The target was the transcriptional regulator MraZ from Methylibium petroleiphilum: MAEIVFQGASALALDAKGRLAVPARHRDVLGALAQGRLTLTKHPVGCLLVFPRPAWEGFRDKVAALPLRAEGWKRIFLGNAMDVEIDASSRVLVSPELRQAAGLVKDVMLLGMGSHFELWDVQRYQAHEAEVMQQGLPESLGDFSF

The starting design was a 79-residue minibinder: SALAEFRPLSDAEFERQFGIVKEFYLFFKESAPMQPGSREIQETYEEMRRDYNLLRRLRRYRRGEGPPPSDADRDREDQ

Backbone model:
């Protein structure tokens, strides 16, 4: 019944310390669903995965249960995992290592993907979306603003 | 190998573990192309793709729908 929670795109900026403000529309749900606890990790396509902690635990258990080639996937997802909490200013820290892995400098895009988010460098996201849109695909983004 | 690990499984356990492999493969297939310059990621994905192809053929064989697979089938796509 309750599974698709997060959707839409938010254009955000990292501060000098590598923190980003959680969009207001997600704050209450992340508080209720995850007590403000998230886990970030690397996505093979060059963005970051951002999970509310309960969704991370499900994904983590699937990775741990992989019967084949588990070391590669464990290194990618578990080895790069960073547990974080939304702070009192409604911000989350993205470590320098994860920022380097995803090419995050300042301008980022947070995409709701149902049970989790993707966090993209804006230029990487725009290039990826432009390639997809070149094939005649329909609209796909929710609330996107600058 | 994928065949050695999956061949002895009961039908119930085979389907459960195959479902996990399939879920990961489809997740990454929809995320392609992989980030350029990450050899580890590309290699890891390609090995999963090959394992999935073998397991799909093994699954068909167990259902009476095809010949027994061999490691030579790793690189063959059946779609």
């Amino acid at each position: 019944m309750a599974e698709i929670v997060f959707q839409g795109a938010s254009a955000l900026a990292l501060d000098a310390k590598g923190r980003l403000a959680v969009p207001a529309r997600h704050r209450d749900v992340l508080g209720a669903l995850a007590q403000g606890r998230l886990t970030l990790t690397k996505h093979p396509v060059g963005c970051l995965l951002v999970f509310p902690r309960p969704a991370w635990e499900g994904f983590r258990d699937k990775v741990a249960a992989l019967p084949l080639r588990a070391e590669g996937w464990k290194r990618i997802f578990l080895g790069n995992a960073m547990d974080v909490e939304i702070d009192a200013s409604s911000r989350v820290l993205v470590s320098p290592e994860l920022r380097q892995a995803a090419g995050l400098v300042k301008d980022v895009m947070l995409l709701g993907m149902g049970s989790h988010f993707e966090l993209w460098d804006v230029q990487r996201y725009q290039a990826h979306e432009a390639e997809v849109m070149q094939q005649g695909l329909p609209e796909s983004l929710g609330d996107f603003s600058f | 190998s994928a065949l050695a690990e999956f061949r002895p499984l009961s039908d119930a356990e085979f389907e459960r573990q195959f479902g996990i492999v399939k879920e990961f493969y489809l997740f990454f297939k929809e995320s392609a192309p992989m980030q350029p310059g990450s050899r580890e990621i590309q290699e890891t994905y390609e090995e999963m793709r090959r394992d999935y192809n073998l397991l799909r053929r093994l699954r068909r064989y167990r259902r009476g729908e095809g010949p027994p697979p061999s490691d030579a089938d790793r690189d063959r796509e059946d779609q």

The site had two main parts: a target loop, L66 to A70, with its flanking helices, and a patch around target H43, P44 and V45. Binder helix 1 lay against target P67 and L68. Helix 2 set F24 against target F59, K62, V63 and L66, and F28 against target P44, W73 and F77, while helix 3 covered target G72, W73 and I76.

Every structure and every effect on binding here came from prediction, not measurement. Each candidate carried substitutions in the binder and was compared with the template, the best design up to that point.

## Candidate 1

When A to V at position 2, Q to R at position 17 and P to R at position 33 were introduced, the predicted complex was tighter. The binder shifted, and V2 rested on target P67 where alanine had met L68. R17 hydrogen bonded to the backbone of target A65, and R33 to target Q135, whereas proline had only grazed target V45. The long reach of arginine may have helped, though no substitution was tested alone. This became the template.

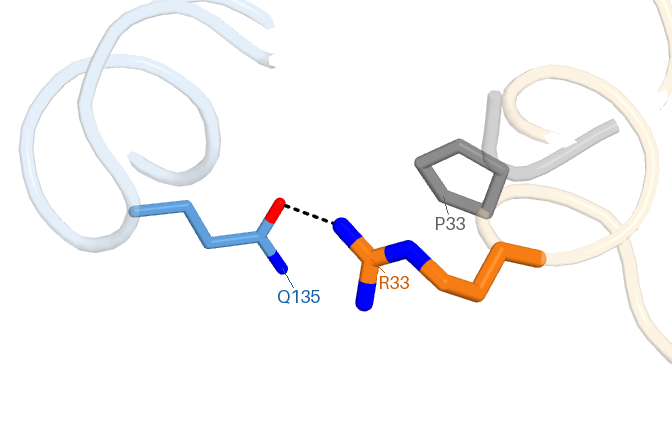
P to R at position 33 beside target Q135, with the old side chain gray, the new one orange and target residues blue. The close-ups each come from a single predicted structure, whose polar contacts are dashed; the description keeps to bonds found in a majority of the models.

## Candidate 2

Of the template and a variant with E to W at position 23 and Q to L at position 35, the better predicted binder was the template. W23 lay against target F59 and K62 but gave up the salt bridge to K62. L35 kept contact with target V45 but lacked glutamine's hydrogen bond to the target P44 backbone. The pose moved, and nonpolar contact apparently did not repay the polar losses.

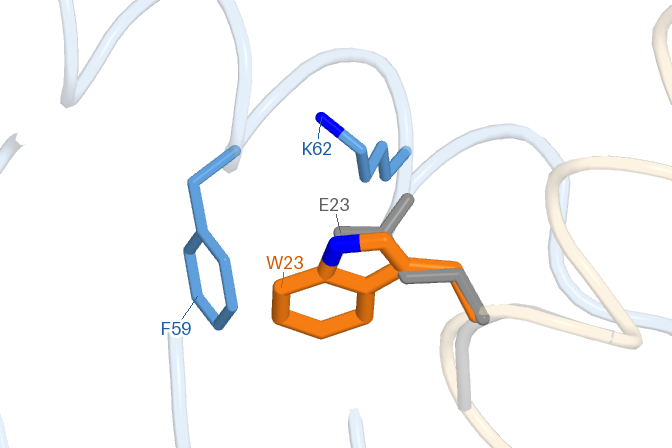
E to W at position 23 with target F59 and K62, the old binder laid onto the new pose.

## Candidate 3

Carrying S to W at position 1, V to W at position 21 and D to Y at position 51, the binder was predicted to bind far worse than the template. No reliable pose emerged, so the new contacts could not be read. Binder V21 and D51 had both touched target P67, and large rings may have crowded that loop.

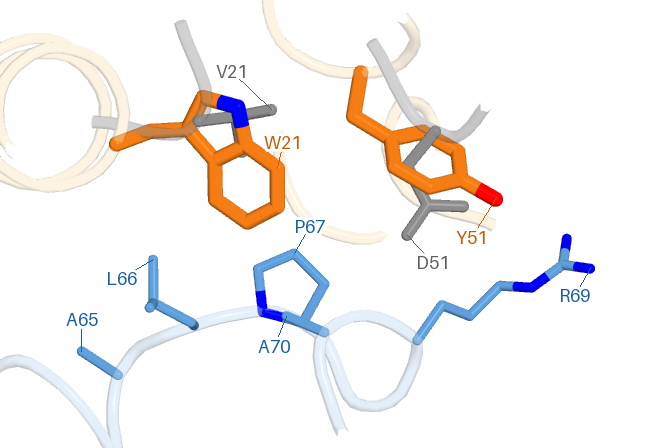
V to W at position 21 and D to Y at position 51, with target L66, P67, R69 and A70.

## Candidate 4

With V to I at position 21 engineered into the binder, the target was expected to find it an essentially unchanged partner. Isoleucine sat against target L66 and P67 just as valine had, suggesting room for an extra carbon but little reward for it. The template kept valine.

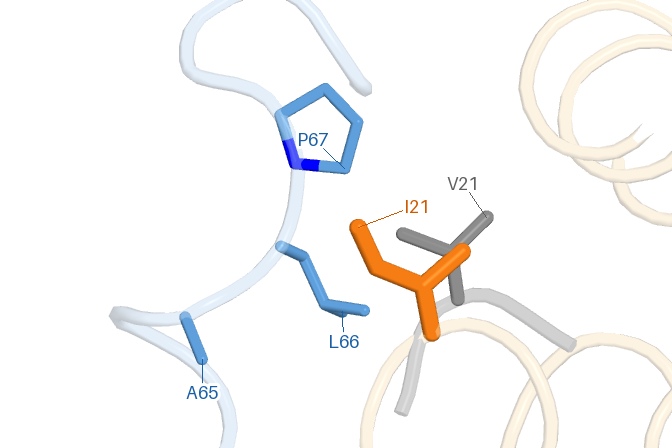
V to I at position 21, near target A65, L66 and P67.

## Candidate 5

In the model, V to H at position 21 appeared to leave the binder far worse at binding the target. Histidine still met target P67 but no longer L66, and binder D51 came away from target P67. A polar ring was probably a poor match for this nonpolar stretch of the loop.

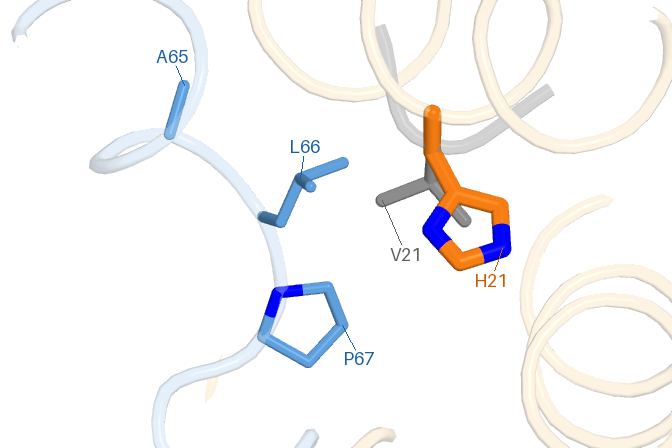
V to H at position 21, near target A65, L66 and P67.

## Candidate 6

When R to E at position 17, F to M at position 27 and Q to R at position 35 were introduced, the modelled complex was about as tight as before. E17 lost the hydrogen bond to target A65, while M27 took over the contacts with target H43 and P44. R35 preserved the bond to the target P44 backbone but brought its charge near target R124. Gains and losses may have cancelled, and none of the three was kept.

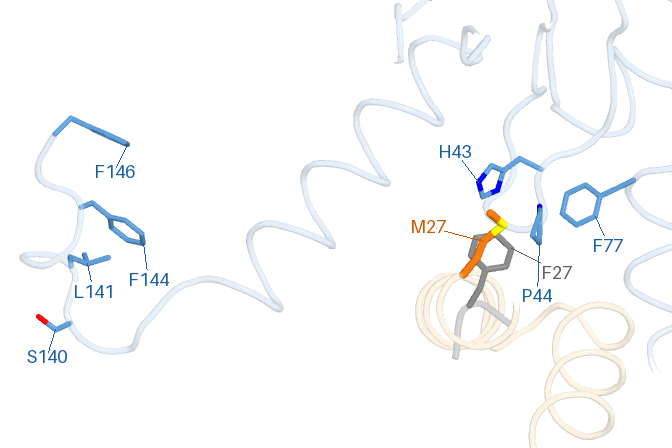
F to M at position 27, with target residues including H43, P44 and F77.

## Candidate 7

Between the template and the variant with E to R at position 47, the prediction favored the template. On helix 3, E47 had hydrogen bonded to the backbone of target E71 and G72. Backbone NH groups at the start of a helix suit a carboxylate. Arginine lost those bonds and sat near the positive target R75, either of which could explain the decline.

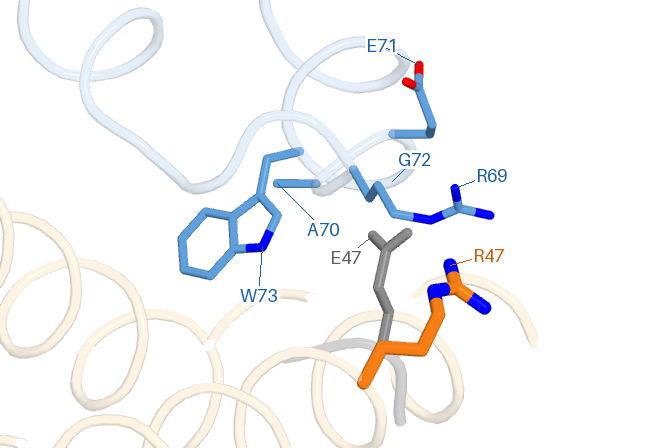
E to R at position 47, with target R69 through W73.

## Candidate 8

Carrying E to W at position 23 and L to Y at position 26, the binder bound far worse than the template in the model. W23 again traded the salt bridge for contact with target F59 and K62. Y26 reached beyond target S140 to F144 and D143, hydrogen bonding to the latter. However, the pose shifted, and binder E5, F6 and V21 lost contacts with target L66 or P67, which probably mattered more.

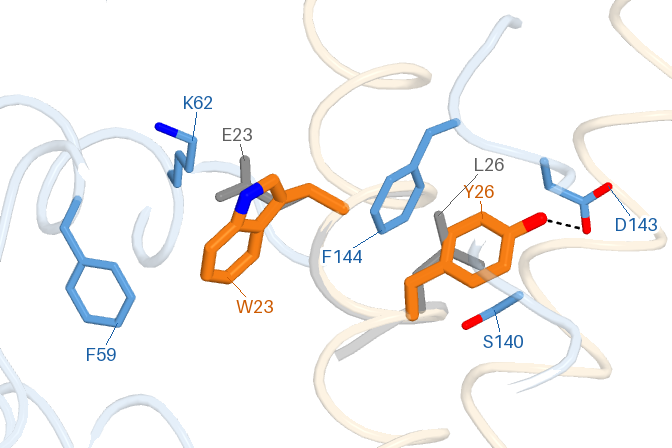
L to Y at position 26 and E to W at position 23 with target F59, K62, S140, D143 and F144, the old binder laid onto the new pose.

## Candidate 9

With V to I at position 21, E to F at position 30 and E to N at position 47 built in, the target was predicted to find the binder a looser partner. F30 added target V45, H128 and L141 to the existing P138 contact, but N47 made no lasting contact. Since isoleucine alone had been neutral, suspicion fell on the lost backbone bonds of binder E47 or on the change at position 30.

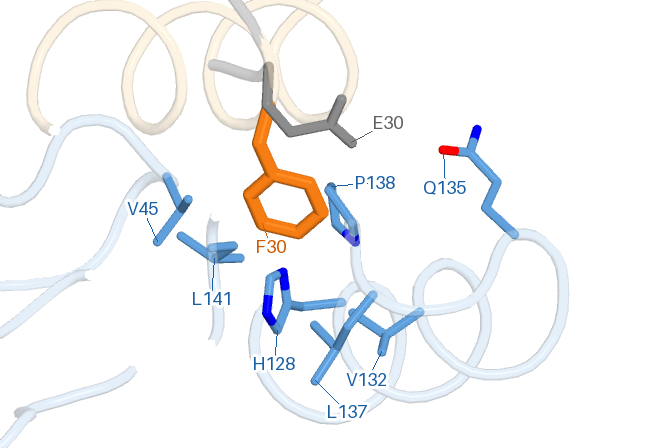
E to F at position 30, with target residues including V45, H128, P138 and L141.

## Candidate 10

In the model, F to Y at position 6, V to F at position 21 and T to I at position 44 left the binder no better or worse. Y6 stayed on target P67, F21 stayed on target L66 and P67, and I44 added target W73. At least in this combination, position 21 accepted a ring, suggesting that histidine's trouble had been polarity more than size. The template stood.

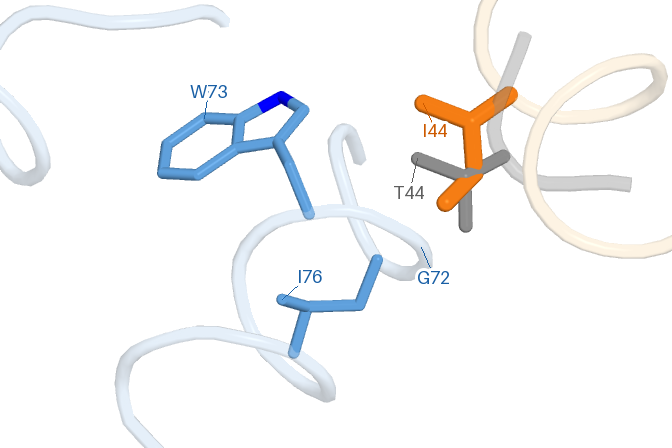
T to I at position 44, with target G72, W73 and I76.

## Candidate 11

When E to L at position 5, F to V at position 27 and M to Y at position 48 were introduced, the computed complex was far weaker. L5 could not make glutamate's hydrogen bond to the target L68 backbone, and the short V27 scarcely reached target H43 and P44. Y48 touched target L68 as well as W73, but the binder moved and its R17 left target A65. The three effects could not be separated.

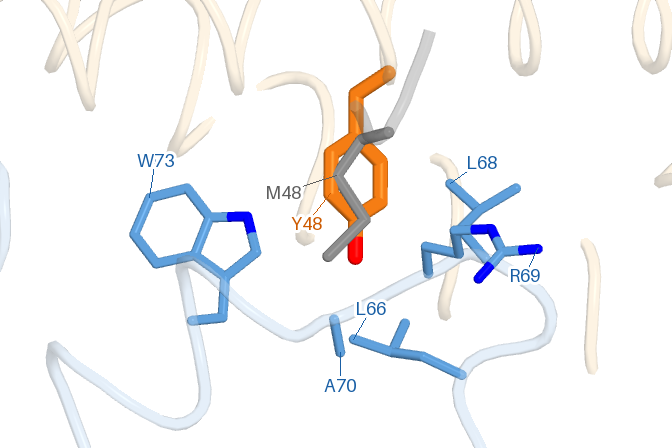
M to Y at position 48, with target L66, L68, R69, A70 and W73.

## Candidate 12

Of the template and the variant with E to L at position 30, the template was the better modelled binder. Leucine met target V45 and V132, where glutamate had met target P138. Meanwhile binder F27 lost target H43 and P44, and binder F28 lost target W73. The new contact at the edge seemed to come at the expense of central packing.

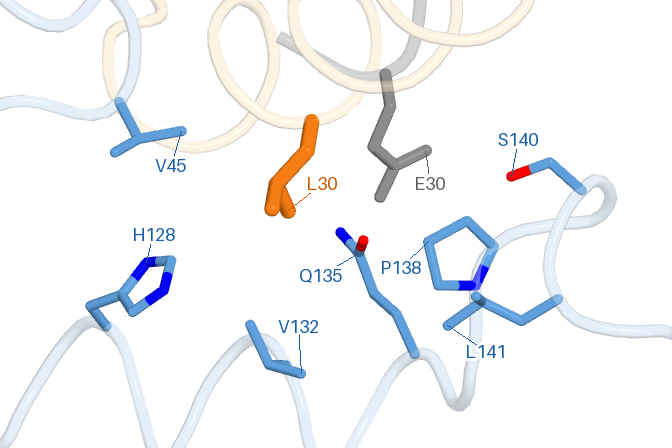
E to L at position 30, with target residues including V45, V132 and P138.

## Candidate 13

Carrying E to Y at position 5 and E to N at position 30, the binder was expected to bind far worse than the template. It could not be placed with confidence, so no new contacts explained the result. As in candidate 11, the glutamate that bonded to the target L68 backbone was gone, a possible common cause.

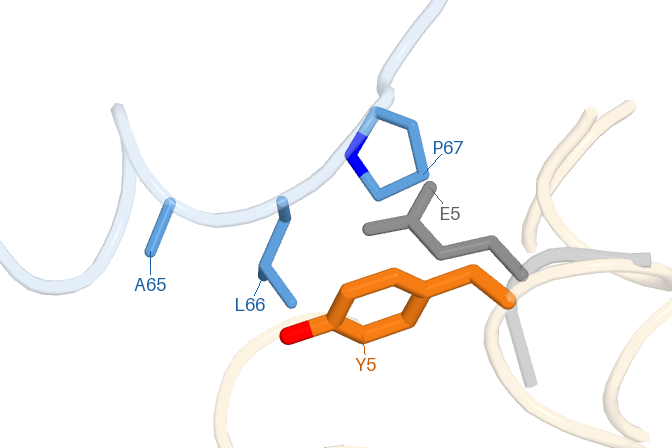
E to Y at position 5 with target A65, L66 and P67, the old binder laid onto the new pose.

## Candidate 14

With L to G at position 26 engineered in, the target was predicted to find the binder much the same partner. Leucine had leaned on target S140, which glycine hardly reached. That peripheral contact apparently contributed little. The template kept leucine.

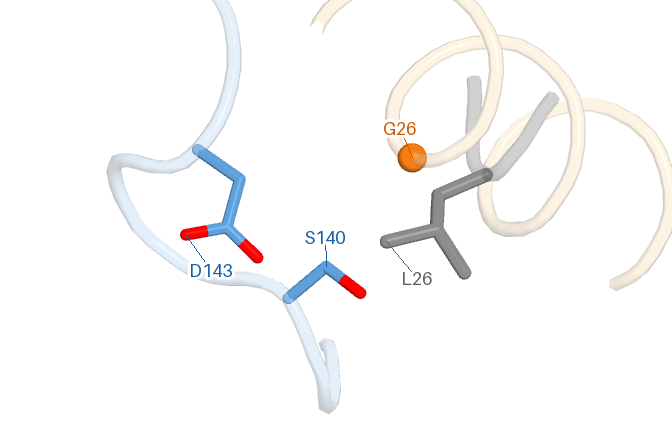
L to G at position 26, with target S140 and D143.

## Candidate 15

In the model, V to Y at position 2, M to H at position 34 and T to M at position 44 appeared to leave the binder far worse at binding. Each enlarged its footprint: Y2 added target R69, H34 settled on target H128 and V132, and M44 added target W73. Yet binder E5 lost its hold on target P67 and L68, backbone bond included, which may have outweighed those additions.

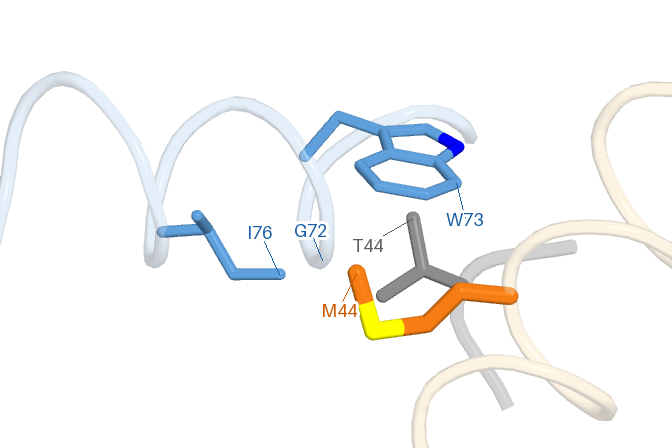
T to M at position 44, with target G72, W73 and I76.

## Candidate 16

When F to L at position 28, R to N at position 33 and M to N at position 34 were introduced, the predicted complex was weaker. F28 had spanned target P44, W73, I76 and F77, of which leucine reached only W73. N33 lost the bond to target Q135, and position 34 remained marginal. An underfilled hydrophobic patch was a likely cause, though not an isolated one.

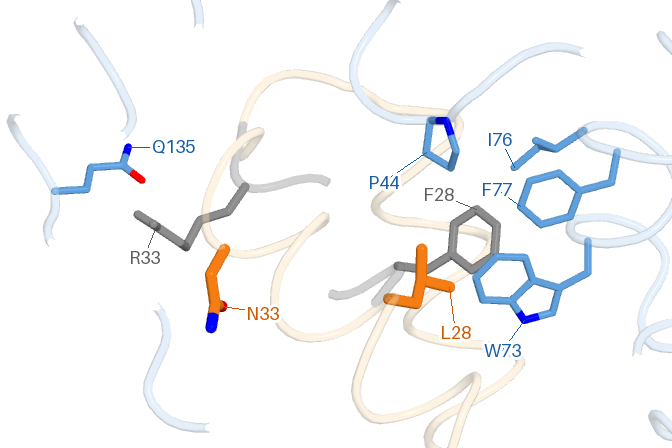
F to L at position 28 and R to N at position 33, with target P44, W73, I76, F77 and Q135.

## Candidate 17

Between the template and a variant with E to M at position 23, L to H at position 26 and D to H at position 51, the better computed binder was the template. M23 could not form the salt bridge to target K62, and H26 made no consistent contact. H51 added target A70 and W73 to P67. The result again pointed toward the value of binder E23, although it was never changed alone.

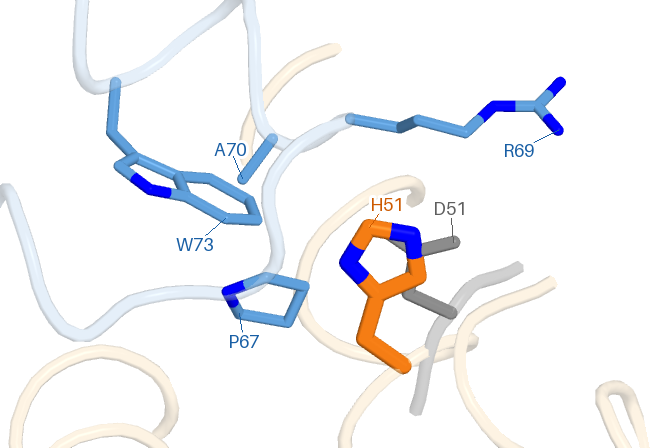
D to H at position 51, with target P67, R69, A70 and W73.

## Candidate 18

Carrying F to M at position 27 and R to Y at position 74, the binder was predicted to bind slightly better than the template. Flexible M27 kept target H43 and P44 and also reached F77. On helix 4, where arginine had made no stable contact, Y74 lay against target R69 and hydrogen bonded to it. Either could have supplied the small gain, which came despite binder E47 losing its backbone bonds. Both were carried into the new template.

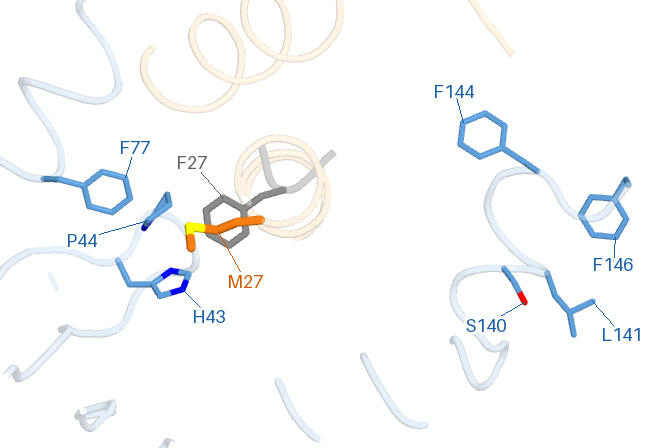
F to M at position 27, with target residues including H43, P44 and F77.

## Candidate 19

With S to G at position 31 engineered into the binder, the target was expected to find it a tighter partner. Serine had touched target P44 and V45 and hydrogen bonded to the V45 backbone, whereas glycine only brushed them, so the local contacts did not explain the gain. Removing the side chain may have let helix 2 seat better: binder E30 gained target V45, binder Q35 gained target G46, and binder R17 bonded to the target L66 backbone. The substitution was kept.

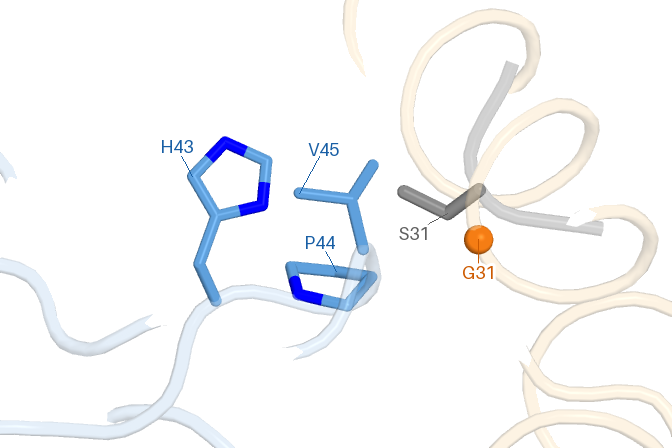
S to G at position 31, with target H43, P44 and V45.

## The final design

Candidate 19 ranked highest overall and was predicted, with a confident interface, to bind far better than the start. It differed from the start by V2, R17, M27, G31, R33 and Y74: SVLAEFRPLSDAEFERRFGIVKEFYLMFKEGARMQPGSREIQETYEEMRRDYNLLRRLRRYRRGEGPPPSDADYDREDQ

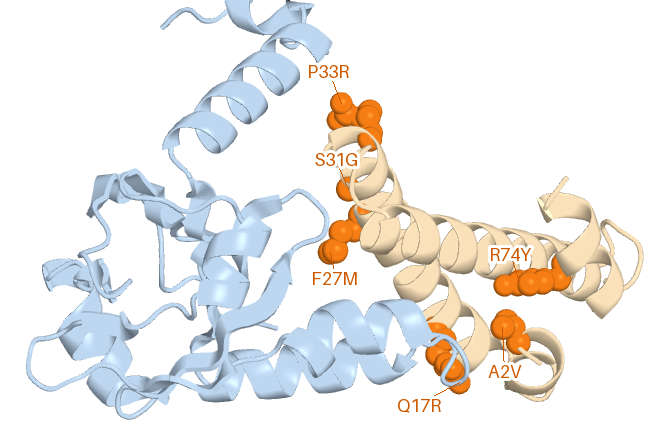
The whole final complex, with the target pale blue, the binder pale orange and the side chains that differ from the start as orange spheres.

## What the target wanted

The predictions favored a nonpolar center on binder helix 2. F24, never varied, covered target F59, V63, L66 and F77, beside a large ring at position 28 for target P44 and I76. Position 27 suited methionine or phenylalanine, long enough to reach target H43 and P44. Position 21 suited a nonpolar side chain against target L66 and P67, and position 31 did better as glycine than as serine.

Around that center, the favored designs kept polar links: binder E5 to the target L68 backbone, E23 to target K62, Q35 to the target P44 backbone and E47 to the target G72 backbone. Of these, only E47 was tested alone. Binder R17 reached the target backbone at A65 and L66, and R33 ended in a salt bridge with target E131, but their separate worth was unresolved. So was that of Y74, which was not part of the final interface.

The predictions disfavored histidine at position 21, arginine at position 47 and leucine at position 30, along with combinations that removed E5 or E23, shortened the side chain to valine at 27 or leucine at 28, or placed several large rings around the target loop. Extra contact at the rim was generally a poor trade when it loosened the binder's hold on target P44 or L66 to L68.